Interviewer: The target is a bacterial DUF4326 domain-containing protein: MEPRRIQMRRSAGWRKPPEAIYVGRPTIWGNPWVVGGRAHGALGPQEAQAKYEQALTRGELRDRQGNALIDRIRELEGHDLACWCAPGQACHADVLLRYANTPR

The starting nanobody, numbered sequentially along its chain, is: EVQLVESGGGVVQPGGSLRLSCAASGFTFPPPVMYWYRQAAGIERELIASIDLSGDTYYVDSVKGRFTISRDNSENTMYLQMNSLRAEDTGLYYCATPYVDDDEWEDVWGQGTLVTVSS

Here is the predicted structure of the unmutated complex.
């Protein structure tokens, strides 16, 4: 089965599959340009996704220790990725899926 | 500790100019994007400009062509050059940035600097 994006839900009884990784804010994988997000701006979903991809591939998104997230991307390999974005909406999780699962 | 401190606010006449600064301290690496917000009395804060590490900028229509955002990564400082100021530009100006601390994204805000445009 190819890894896929799944939508987080607030429905009673719904739980994120244990094997899926939540990649929304506030986790390190979250998108600092999130649409309608707190202090980060009013970009549309496509613009926010593009900004995320550019920053990720340039090594500009880093963990506390200064490691670029692109160098850690294989931690997500093979996992479904969970976020709040509606199905079909441009989302940074699609970027993460692509880079985490690209053959070496 | 990560901090943002704004400066450069003051009282100016319509048509005047001001340059705001946002000094960042405690950052171990540059934030990927930095923002200017403003808040007029009785109104929610509004994003007015942003700049990312590559130098790409964004401006809302009401300030486009009059305001210029810039950043100096060697000094960890962001600037807002405000020209052709109007009465509606009056307000508190905040800088803000998303930043990763303890492996979580946090919002960091300055305390604000007051800009008053009046005759």
């Amino acid at each position: 089965m190819e890894p896929r994006r799944i939508q987080m839900r607030r429905s009673a009884g719904w739980r994120k599959p244990p094997e899926a990784i939540y990649v929304g804010r506030p986790t390190i994988w979250g998108n600092p340009w999130v649409v309608g997000g707190r202090a980060h701006g009013a970009l549309g979903p496509q613009e926010a996704q593009a900004k995320y991809e550019q920053a990720l591939t340039r090594g500009e998104l880093r963990d506390r220790q200064g490691n670029a997230l692109i160098d850690r991307i294989r931690e997500l390999e093979g996992h479904d990725l969970a976020c709040w974005c509606a199905p079909g909406q441009a989302c940074h999780a699609d970027v993460l899926l692509r880079y985490a699962n690209t053959p070496r | 500790e990560v901090q943002l401190v704004e400066s450069g606010g003051g009282v100016v006449q319509p048509g005047g100019s001001l340059r705001l600064s946002c000094a960042a301290s405690g950052f171990t690496f540059p934030p990927p994007v930095m923002y200017w917000y403003r808040q007029a009395a009785g109104i929610e804060r509004e994003l007015i400009a942003s700049i990312d590490l590559s130098g790409d900028t964004y401006y809302v229509d009401s300030v486009k062509g009059r305001f210029t955002i810039s950043r100096d990564n060697s000094e960890n400082t962001m600037y807002l050059q405000m020209n052709s100021l109007r009465a509606e530009d009056t307000g508190l100006y905040y800088c803000a940035t998303p930043y990763v601390d303890d492996d979580e994204w946090e919002d960091v805000w300055g305390q604000g600097t007051l800009v008053t445009v009046s005759s």

Designer: All structures and effects on binding here are computed predictions, plausible estimates rather than measurements.

Interviewer: How does D103Y, in the binder's CDR3, fare?

Designer: Predicted affinity is lower than for the starting design. The aspartate hydrogen-bonds to the backbone of target R64, while the tyrosine mutant has no reliable bound arrangement. A long aromatic side chain may be unable to reproduce that short polar link.

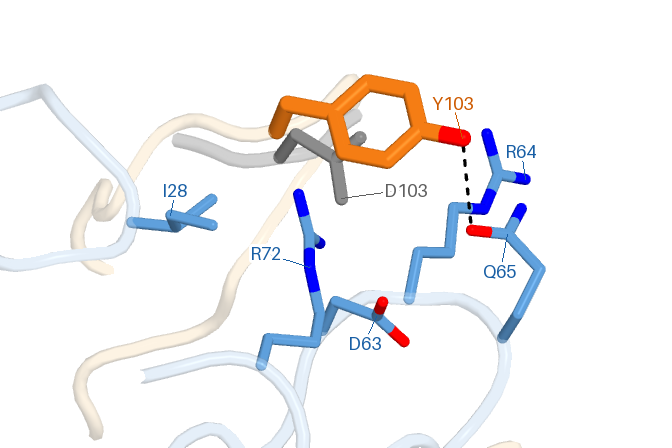
D103Y is shown near target D63, R64 and Q65, with the old side chain gray, the new one orange and target residues blue. Dashes in these pictures mark polar contacts in a single prediction; the text follows the consensus of the predictions, so the two can differ.

Interviewer: What about S54D in CDR2?

Designer: The calculation disfavors it. Serine only grazes target R58, and although an aspartate could in principle pair with that arginine, the mutant cannot be placed with confidence. The contacts leave the loss unexplained.

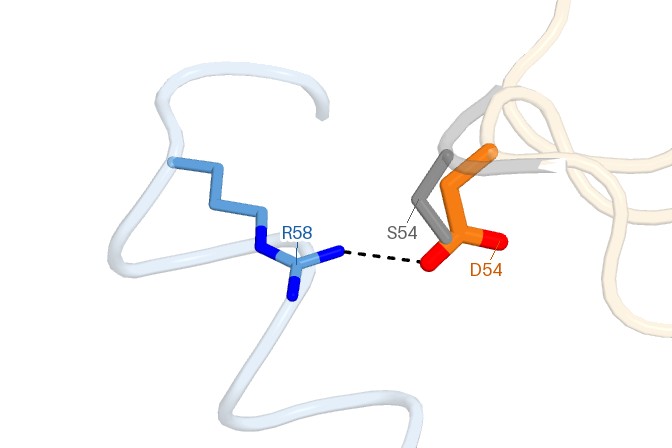
S54D is shown beside target R58.

Interviewer: Back in CDR3, what does D103I do?

Designer: Predicted affinity falls sharply, and the binding geometry becomes uncertain. Isoleucine's side chain cannot form aspartate's hydrogen bond to the backbone of target R64. Together with the tyrosine result, this suggests the position needs a compact hydrogen-bond acceptor.

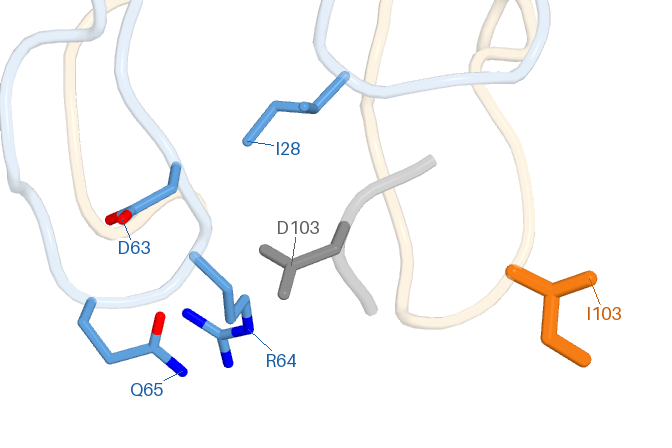
D103I is overlaid on the earlier design's pose, near target D63, R64 and Q65.

Interviewer: And P32Y, in the binder's CDR1?

Designer: It scores far below the running best, still the starting design. The binder's proline rests against the target's own P32 and L61, a nonpolar patch. With tyrosine no dependable pose emerges, perhaps because the larger ring fits poorly or the loop loses proline's rigidity.

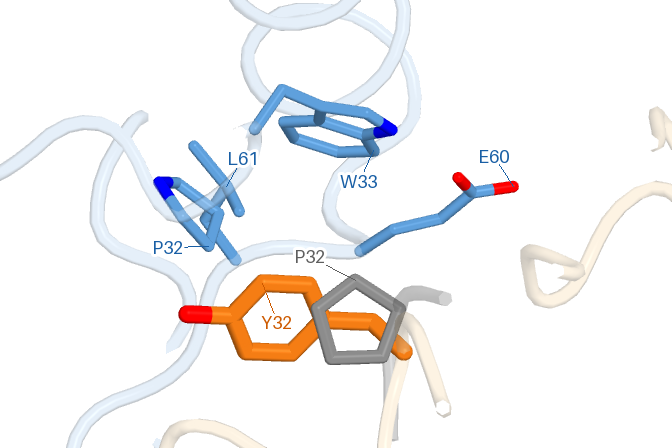
Binder change P32Y is shown with target P32, W33, E60 and L61.

Interviewer: How does the neighboring change V33L come out?

Designer: Predicted affinity is lower. Valine lies against target W33, while leucine touches both W33 and target P32, and binder D103 gains a backbone hydrogen bond with target I28. The added contacts don't explain the decline, though the longer side chain might fit less comfortably.

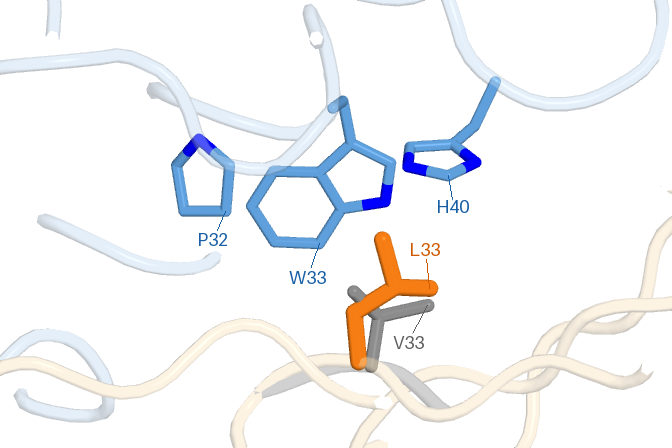
V33L is shown with target P32, W33 and H40.

Interviewer: What happens with D107A in CDR3?

Designer: It is predicted to be damaging. Aspartate forms a salt bridge with target R25, whereas alanine makes no lasting contact. Binder D52 newly leans on target W33, but that apparently cannot replace the charge pair.

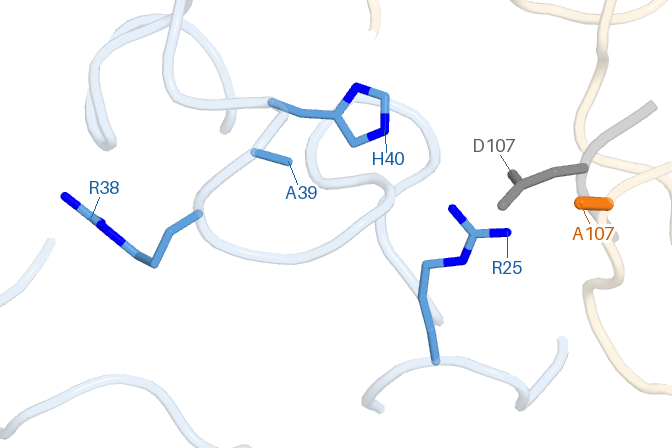
D107A is shown with target R25, R38 and H40.

Interviewer: And W105E, in the same loop?

Designer: Predicted affinity is much lower. Tryptophan nestles against target I28, G30, P32 and L61 and hydrogen-bonds to the backbone of I28 and G30, while its own backbone bonds to that of target P26. The glutamate mutant has no trustworthy placement, plausibly because a charge is costly in this largely nonpolar site.

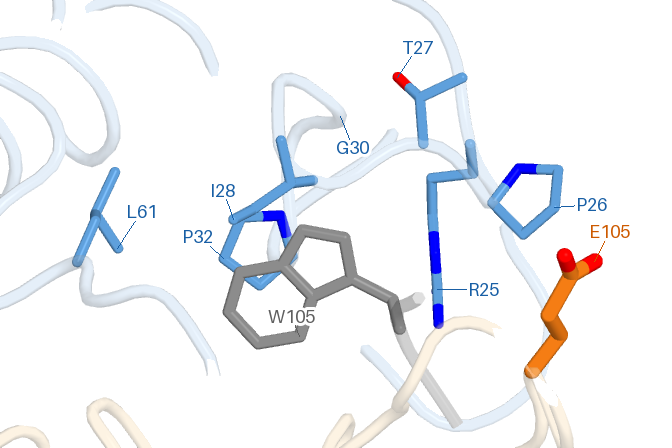
W105E is overlaid on the earlier design's pose, among target P26, I28, G30, P32 and L61.

Interviewer: What does W105S do there?

Designer: It scores below the running best. Serine keeps the backbone bond to target P26 and sits against that residue, and binder V100 now reaches target I28. All the contacts of the tryptophan ring are gone, however, which suggests the backbone link alone is not enough.

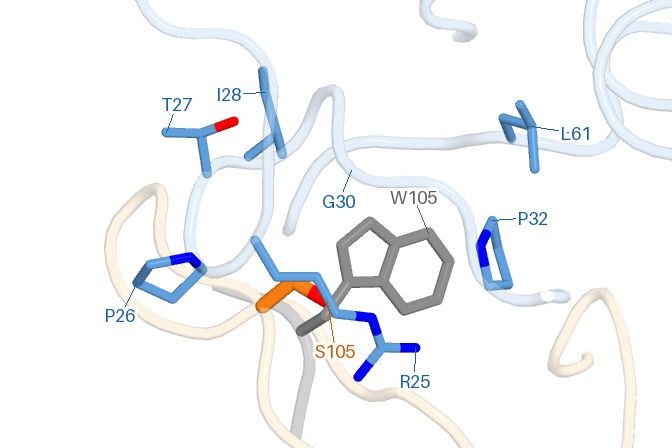
W105S is shown among target P26, I28, G30, P32 and L61.

Interviewer: How about V33T in CDR1?

Designer: It is predicted to be tolerated, scoring about the same, and valine stays. Threonine also lies against target W33, and binder D52 gains packing and a hydrogen bond with that tryptophan. Threonine shares valine's small, branched shape, so, given the leucine result, size seems to matter more here than polarity.

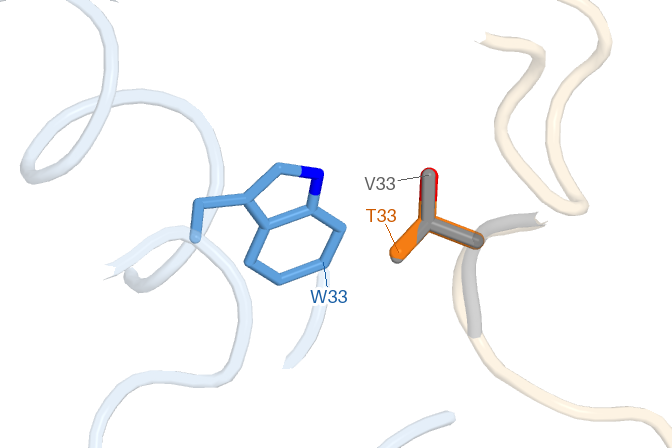
V33T is shown beside target W33.

Interviewer: What is the outcome for P32G in the binder?

Designer: The calculation strongly disfavors it. Glycine has no side chain to take over proline's contacts with target P32 and L61, and the complex is no longer confidently modelled. With both a large and a tiny replacement faring badly, proline's particular shape and stiffness probably matter.

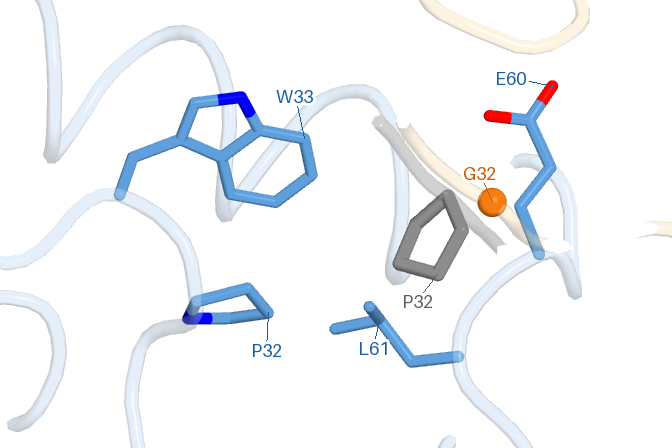
Binder change P32G is shown with target P32, W33, E60 and L61.

Interviewer: And E104R in CDR3?

Designer: Predicted affinity is essentially unchanged, and glutamate is retained. Either residue rests on target P26. Proline carries no charge, so this contact is presumably indifferent to the reversal.

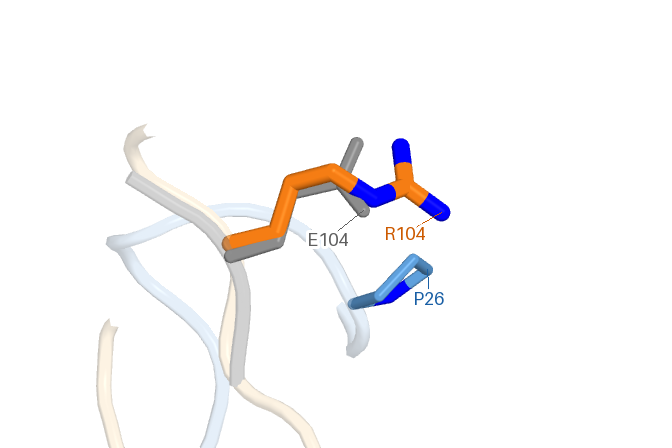
E104R is shown beside target P26.

Interviewer: What about D101Q, also in CDR3?

Designer: Predicted affinity rises, and this mutant becomes the running best. Aspartate forms a salt bridge with target R64, while glutamine has no persistent target contact, so the contacts don't account for the gain. One possibility is that the charge pair does not repay the cost of stripping water from the aspartate.

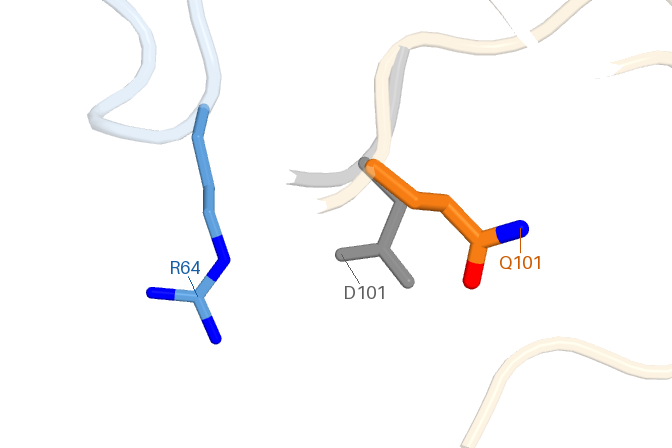
D101Q is shown near target R64.

Interviewer: With that carried forward, what does E106K in CDR3 do?

Designer: It is favored by the calculation and joins D101Q in the running best. Both glutamate and lysine merely brush target R25, and simple charge pairing would prefer glutamate there. No contact explains the result, although reducing the loop's negative charge at this spot may help it indirectly.

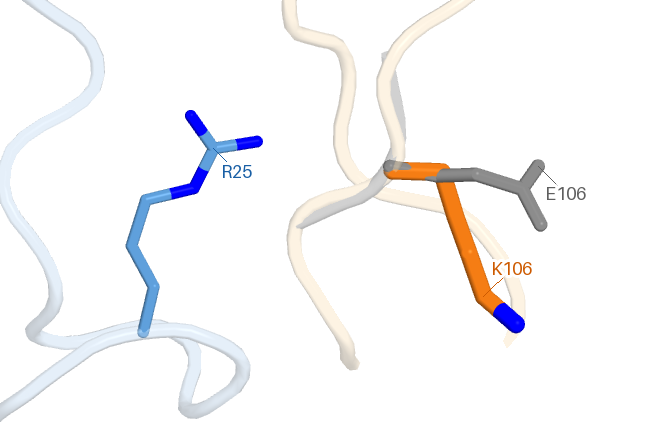
E106K is shown near target R25.

Interviewer: How does F29L in CDR1 compare with that double mutant?

Designer: It scores below it. Phenylalanine lies against target R62 and G66 in the running best, and leucine touches the same pair. A flat ring may cover that surface better than a branched aliphatic group.

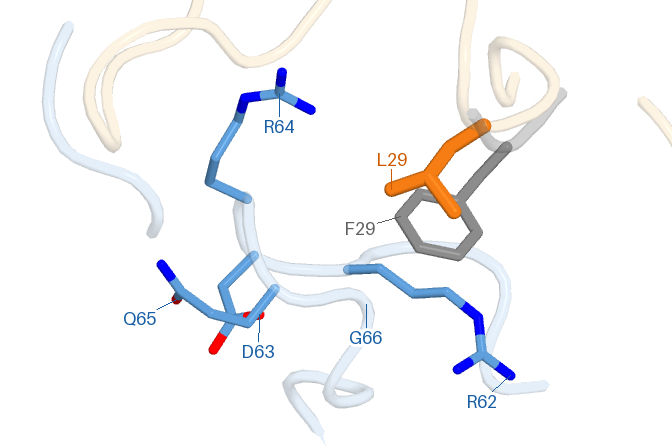
F29L is shown along the target loop from R62 to G66.

Interviewer: And V100L in CDR3?

Designer: Predicted affinity falls steeply. Valine sits against target D63, whereas leucine meets target I28 instead, and binder D103 also gains contact with I28. The longer side chain may shift how CDR3 lies between the two target loops.

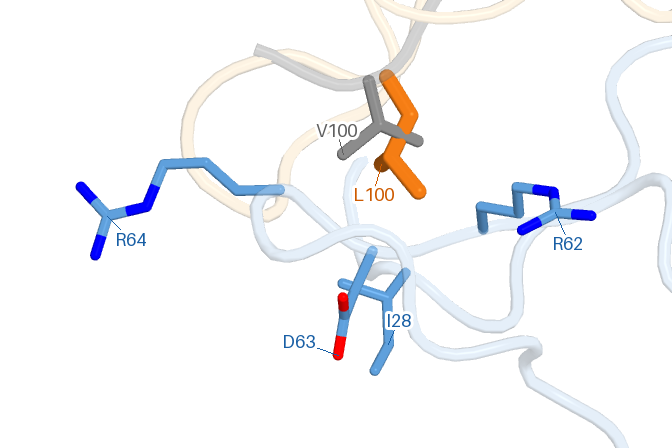
V100L is shown with target I28, R62, D63 and R64.

Interviewer: What does V33L do on the current running best?

Designer: Here it is predicted to be severely damaging. Leucine keeps valine's contact with target W33, but binder F29 loses its contact with target G66. Leucine is disfavored in both backgrounds, consistent with extra bulk disturbing the seating of CDR1.

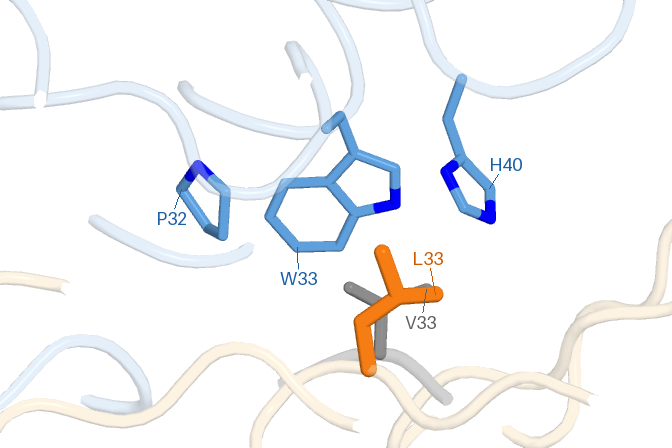
V33L is shown with target P32, W33 and H40.

Interviewer: How does F29D fare?

Designer: Predicted affinity is lower. Aspartate still touches target R62 but loses G66, while binder V100 picks up target R64. Nearby arginines do not guarantee a benefit from an acid: no salt bridge appears, and the lost ring seems to go uncompensated.

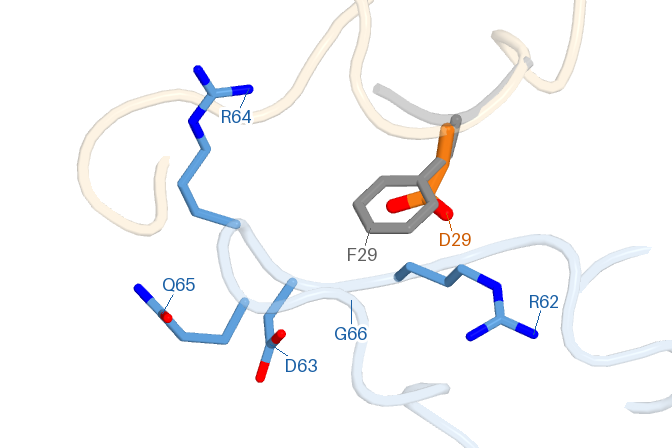
F29D is shown along the target loop from R62 to G66.

Interviewer: What about L53F in CDR2?

Designer: The calculation disfavors it. Leucine and phenylalanine both lean on target E60, so the contacts give no clear reason. The ring may add bulk without finding a new partner.

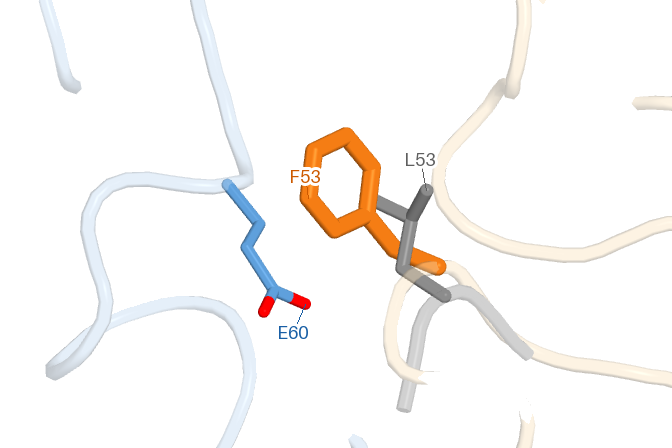
L53F is shown beside target E60.

Interviewer: And F29N in CDR1?

Designer: It scores about level with the running best, which keeps phenylalanine. Asparagine holds on to target R62 and loses G66, but hydrogen-bonds to the backbone of target D63. Binder Y58 also gains a hydrogen bond to the backbone of target A42. These bonds, seen with neither leucine nor aspartate, may make up for the missing ring.

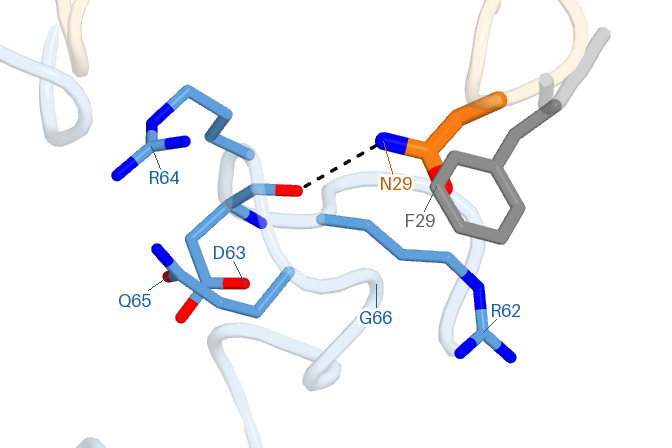
F29N is shown with target R62, D63 and G66.

Interviewer: Which design is the best overall?

Designer: The one carrying D101Q and E106K. Its predicted affinity is much higher than the starting design's, and its interface is modelled with moderate confidence.

Its sequence is: EVQLVESGGGVVQPGGSLRLSCAASGFTFPPPVMYWYRQAAGIERELIASIDLSGDTYYVDSVKGRFTISRDNSENTMYLQMNSLRAEDTGLYYCATPYVQDDEWKDVWGQGTLVTVSS

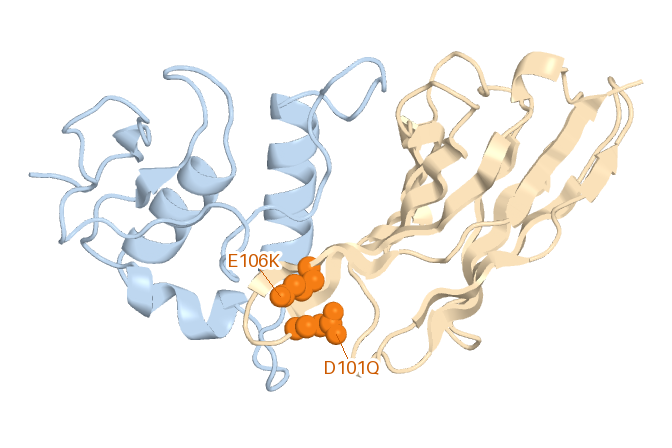
The whole final complex is shown with the target pale blue, the binder pale orange and the side chains changed by D101Q and E106K as orange spheres.

Interviewer: What does this target want from a binder?

Designer: The predictions favor closely fitted nonpolar groups around target P32, W33 and L61. On the binder, that means tryptophan at 105, combining broad packing with hydrogen bonds to the target backbone, proline at 32, and a small branched residue, valine or threonine, at 33.

Around this core, they favor binder aspartates at 103, for the backbone of target R64, and at 107, for target R25. Valine is preferred at binder position 100, leucine at 53 and serine at 54. Position 29 takes either phenylalanine's ring or asparagine's hydrogen-bonding amide, and 104 accepts glutamate or arginine. The two gains, glutamine at 101 and lysine at 106, replace CDR3 acids with residues that hardly touch the target.

The final model also pairs binder E44 with target R38 and binder D52 with target K51, and has binder Y35, L47, Y58 and P98 in contact, but no mutant tests those positions.

The calculation argues most strongly against replacing binder P32, putting glutamate at 105 or isoleucine at 103, and lengthening the valines at 33 and 100 to leucine.